The starting design is a 94-residue helical minibinder modelled against aldose 1-epimerase from Lactobacillaceae.

Target sequence: MRTLETDFGQYKKQRVVKYTLENQSGTRISVLNFAGIWQEFSVLEKGQRRQLLLQGDRIKDYINNDLYLNRVIARTAGRIDQARFVLKQKLIQTLPNEEANSLHGGPKGFAQQFFNVTVNQEQGQIILKKTLSETDDSFPGTLELTVSYTLTENNQVIVSFLGRQSKADGVFNPTLHAYFNLGQSDDILDHSLLINSQKHLQLNAAKIPTGRLVDNQGPFDLAQHPNLKAPLARLKKTSKEQGFDDVFVINCPHTGPIARLKDLNSNYELTITSDRNALVVYTANQMASNLHLNHSAKPWSAVALEAQTLPNSENLTSLGNVTLLKDSYRKESISYQFLRG

Starting design: GDGENMARLRELGEAFIAQAEPSAKYEQRADGFSDAEEDELVEDLVALAEVRFKRLARRRGFTDDHIDRAAAAFKRAFRRMARRYVRERRRRRQ

The binder rests mainly on its third helix. There, E40 and D44 form salt bridges with target K60, while R52 and R55 pair with target D66. Between these charged groups, binder A47, L48 and V51 lie against target loops around N65 and Q286 to N290. The binder's second helix, the following loop and the fourth helix add further contacts. All structures and effects described here come from computation, and none was measured in an experiment. Each variant is compared with the incumbent, the best design so far.

What does Q28I do in the binder's second helix?

Predicted affinity decreases, so the starting design remains the incumbent. Q28 only grazes target Y11 and K12, and the variant cannot be placed reliably on the target. Isoleucine generally suits a helix less well than glutamine, which may matter, but the contacts offer no explanation.

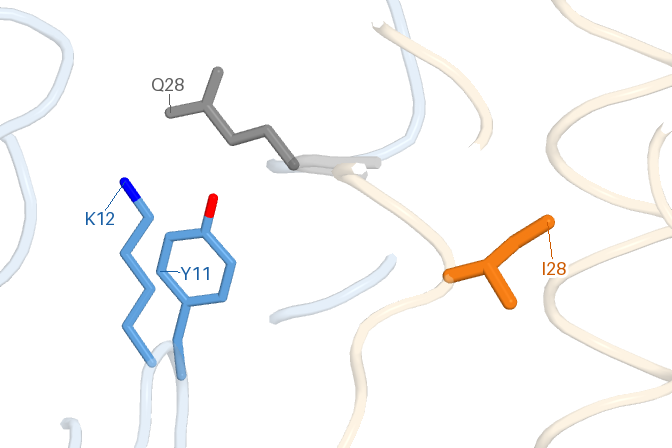
Q28I is laid onto the earlier pose near target Y11 and K12, with the old side chain gray, the new one orange and target residues blue. The close-ups each come from a single predicted structure, whose polar contacts are dashed; the text follows the consensus of the predictions, so the two can differ.

How does L48K, in the third helix, fare?

It is computed to be unfavorable and is dropped. L48 rests against target N65, and lysine replaces its compact nonpolar surface with a flexible, charged one. Poorer packing is plausible, although the variant has no dependable pose in which to check this.

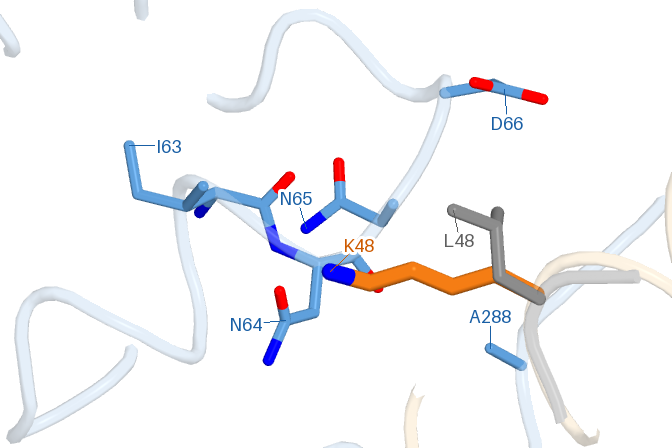
L48K is overlaid on the earlier pose beside target I63 to D66 and A288.

What happens with E40F, earlier in that helix?

Predicted affinity decreases, and E40 stays. The glutamate forms a salt bridge with target K60, which an uncharged aromatic ring cannot do. That loss is a likely cause, though how the variant would sit is uncertain.

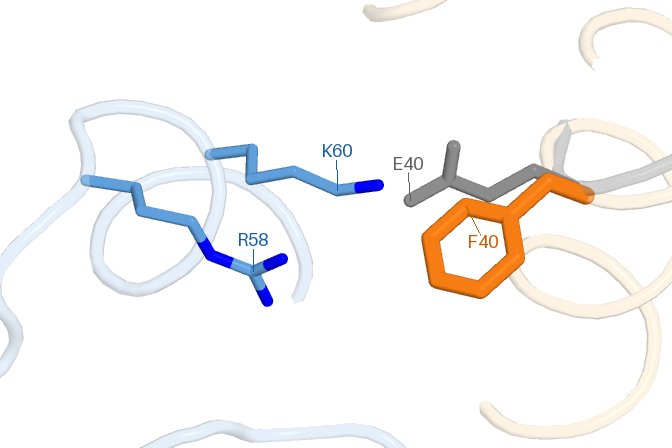
E40F is shown on the earlier pose with target R58 and K60.

What comes of the charge reversal R55E in the third helix?

The mutation is computed to be unfavorable, leaving the starting design in place. R55 pairs with target D66, and a glutamate would be expected to turn that attraction into repulsion. This rests on the old contact alone, since no reliable pose emerges for the variant.

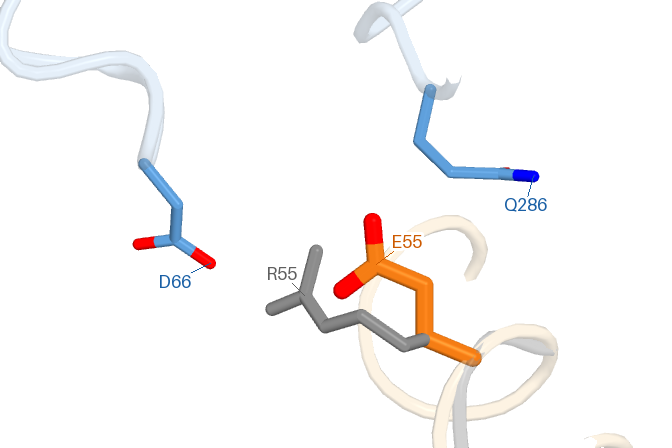
R55E is superimposed on the earlier pose near target D66 and Q286.

What about S34P, in the loop between the second and third helices?

Predicted affinity increases, and this variant becomes the incumbent. Serine has no lasting contact with the target, whereas the proline ring settles against target K13. Proline also restricts the backbone, so the gain may reflect a steadier loop as well as added packing.

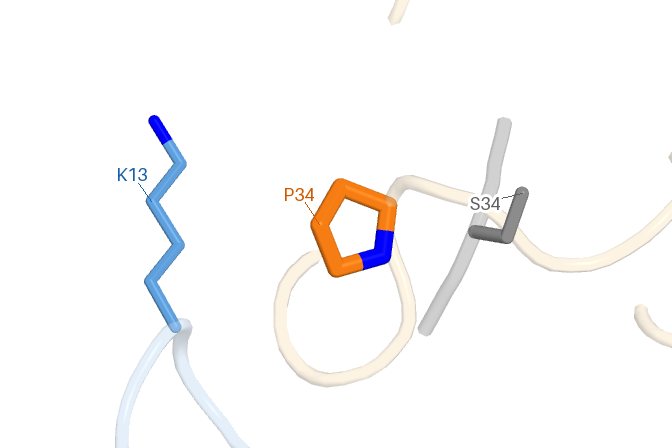
S34P appears beside target K13, with the old binder laid onto the new pose.

How does the design respond to A30I in the second helix?

Predicted affinity increases greatly, and A30I joins S34P in the incumbent. Neither alanine nor isoleucine touches the target consistently, so direct contacts do not explain the result. The larger side chain might help the binder hold its own shape.

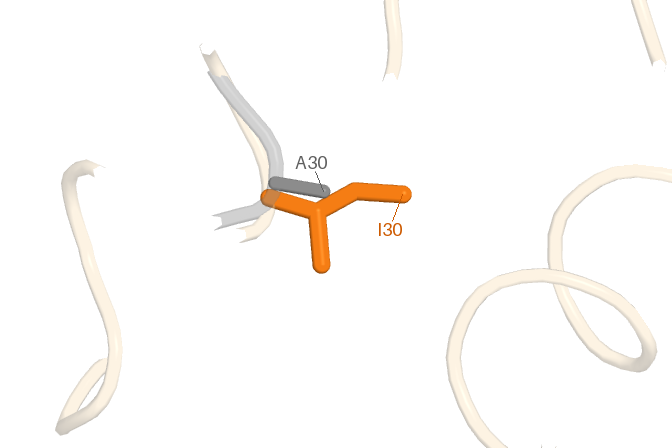
A30I is shown with no target residue close enough to draw.

What is the effect of A47R in the third helix?

It is computed to be unfavorable, so alanine is kept. Both side chains lie against target N290, and the variant also gains packing between binder K25 and target N97. These contacts leave the decline unexplained, though a long, charged residue may be harder to accommodate here.

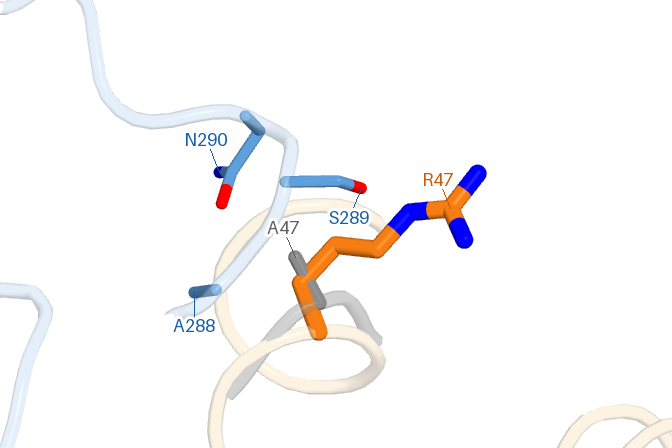
A47R is seen with target A288, S289 and N290.

And E43Q, a helical turn earlier?

Predicted affinity is essentially unchanged, and the incumbent keeps E43. The glutamate merely brushes target N290, and glutamine makes no persistent contact. The charge at this position appears to matter little.

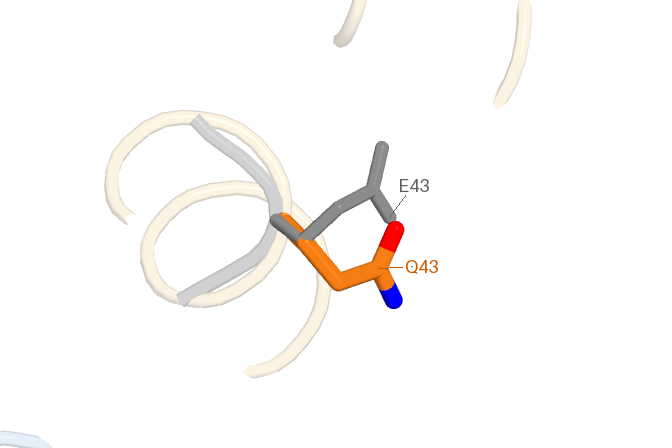
E43Q is pictured without target residues, as none lies near enough.

What does histidine do in the variant L48H?

Predicted affinity decreases, and leucine is retained. Histidine still touches target N65 and adds packing and a hydrogen bond with target D66. Elsewhere, binder K25 trades a hydrogen bond to the backbone of target N97 for a salt bridge with D66, and binder R29 comes against target N64. Added contacts therefore need not improve a design. Together with L48K, this suggests a preference for nonpolar leucine, perhaps because polar groups pay a cost for shedding water.

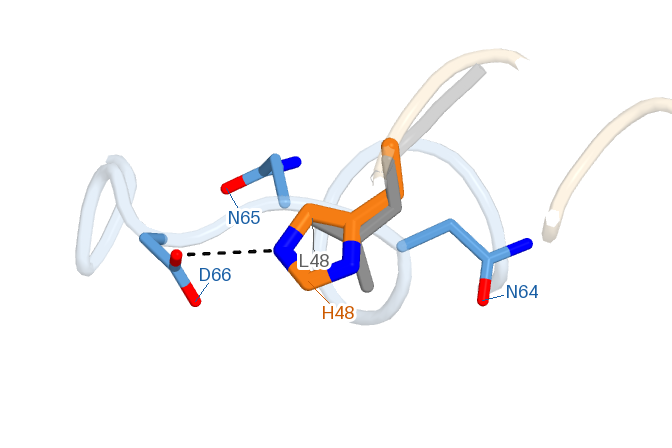
L48H is drawn beside target N64, N65 and D66.

How does adding a hydroxyl with F33Y affect the binder's loop?

The mutation is computed to be strongly unfavorable and is discarded. In the incumbent, F33 nestles against target Y11, K60 and I63. Tyrosine keeps K60 and I63 but loses Y11. The hydroxyl may fit poorly in this largely nonpolar setting and shift the ring.

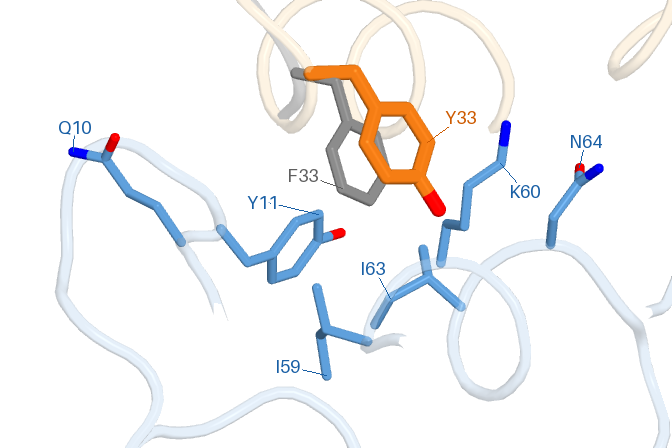
F33Y is shown among target residues including Y11, I59, K60 and I63.

What follows from R29M in the second helix?

It is computed to be favorable and is carried forward with S34P and A30I. Arginine forms a salt bridge with target D66 and hydrogen bonds to the backbone of target I63 and N65. Methionine gives these up and leans on target N64. Meanwhile, binder K25 leaves target N97 and takes over the backbone bonds to I63 and N65, despite approaching the like charge of target R71. The gain may come from adding packing while a neighbor keeps those backbone groups satisfied.

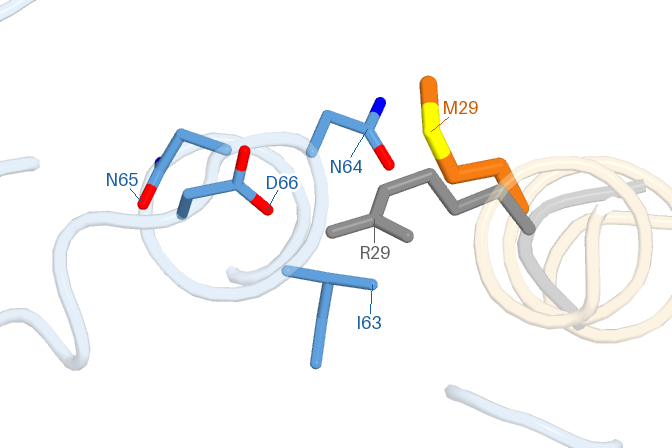
R29M is seen alongside target I63, N64, N65 and D66.

How does R52E, in the third helix, compare with this incumbent?

Predicted affinity decreases, so R52 remains. Its salt bridge with target D66 gives way to neighboring negative charges. Binder L48 gains contact with D66, while binder K25 loses its backbone bonds to target I63 and N65 and moves away from target R71. As with R55E, the likely lesson is that an acid is a poor partner for D66.

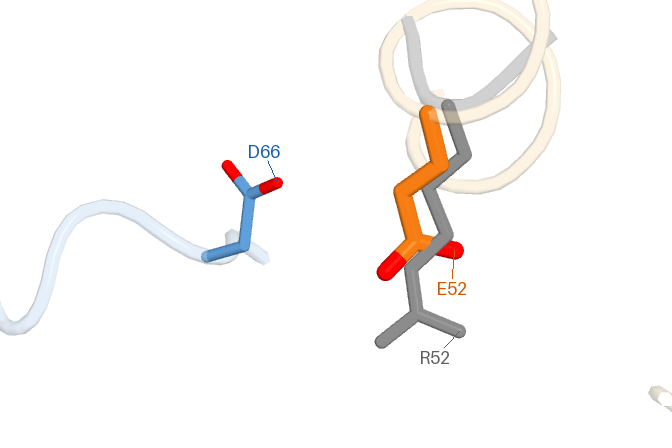
R52E is drawn with target D66.

What does R59T change farther along the third helix?

Predicted affinity stays about the same, and the mutation is not adopted. R59 forms a salt bridge with target E241 but also sits near the positive charge of target R79. Threonine removes both interactions and preserves a backbone hydrogen bond with target K240. The lost attraction and the relieved repulsion may roughly cancel.

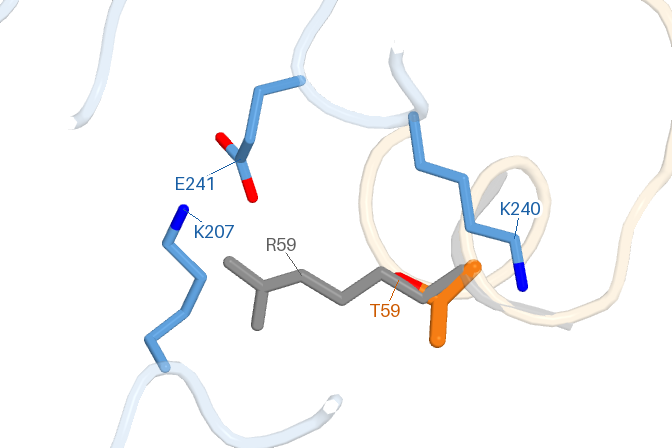
R59T appears with target K207, K240 and E241.

What happens when F33S puts a small side chain in the loop?

Predicted affinity decreases, and phenylalanine stays. F33 now lies against target Y11, I59, K60 and I63, while serine maintains contact with none of them. Read alongside F33Y, this suggests that the patch favors a side chain that is both large and nonpolar.

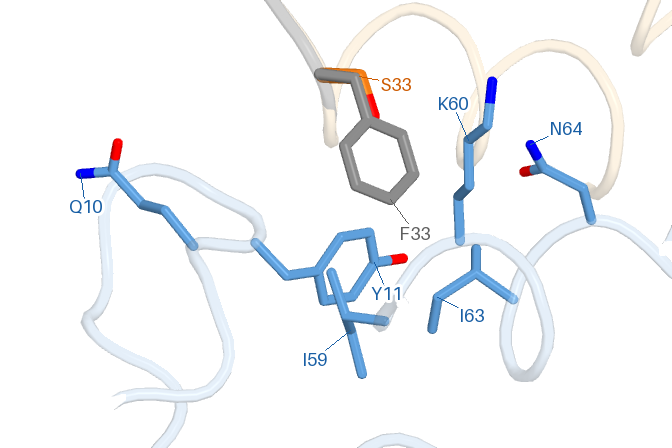
F33S is pictured with target residues including Y11, I59, K60 and I63.

What about G32M, at the end of the second helix?

It is computed to be highly unfavorable, and the incumbent stands. The backbone of G32 hydrogen-bonds to that of target K12. Methionine replaces this bond with packing against target Y11 and K12, while binder F33 loses target I59 and binder P34 loses target K13. Glycine probably permits a close approach or a backbone turn that positions the adjoining loop.

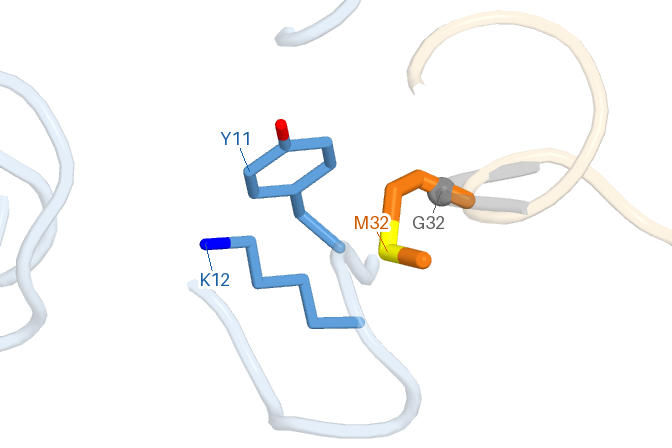
G32M is shown next to target Y11 and K12.

Which design is best overall?

It is R29M/A30I/S34P, whose predicted affinity is far above that of the start and whose interface is modelled with confidence.

Final design: GDGENMARLRELGEAFIAQAEPSAKYEQMIDGFPDAEEDELVEDLVALAEVRFKRLARRRGFTDDHIDRAAAAFKRAFRRMARRYVRERRRRRQ

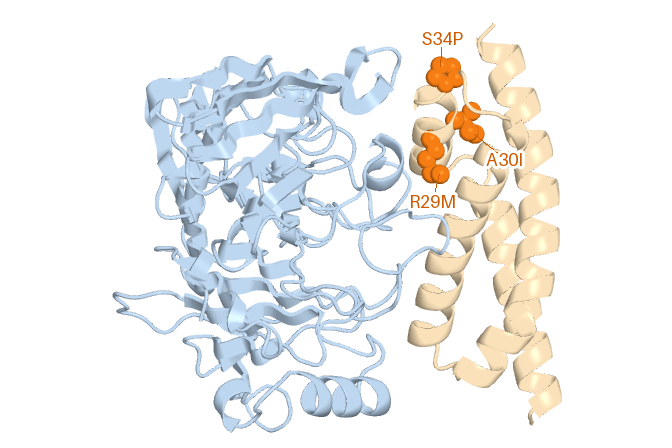
The whole final complex has the target in pale blue, the binder in pale orange and the side chains of R29M/A30I/S34P as orange spheres.

What does this target want from a binder?

The predictions favor a closely fitted turn and loop: glycine at binder position 32 against the backbone of target K12, phenylalanine at 33 on target Y11, I59, K60 and I63, and proline at 34 against target K13. In the second helix they favor methionine at 29 beside target N64, with binder K25 bonding to the nearby target backbone. Isoleucine at 30 brings a large computed gain without steady contact.

Along the third helix, the favored pattern is complementary charge: an acid at 40 for target K60, accompanied by the untested D44, and arginines at 52 and 55 for target D66. Between them, a small alanine at 47 and a nonpolar leucine at 48 are preferred to the alternatives tried, while 43 tolerates glutamine and 59 threonine. The predictions argue against isoleucine at 28, bulk at 32, tyrosine or serine at 33, phenylalanine at 40, arginine at 47, polar residues at 48, and acids facing target D66.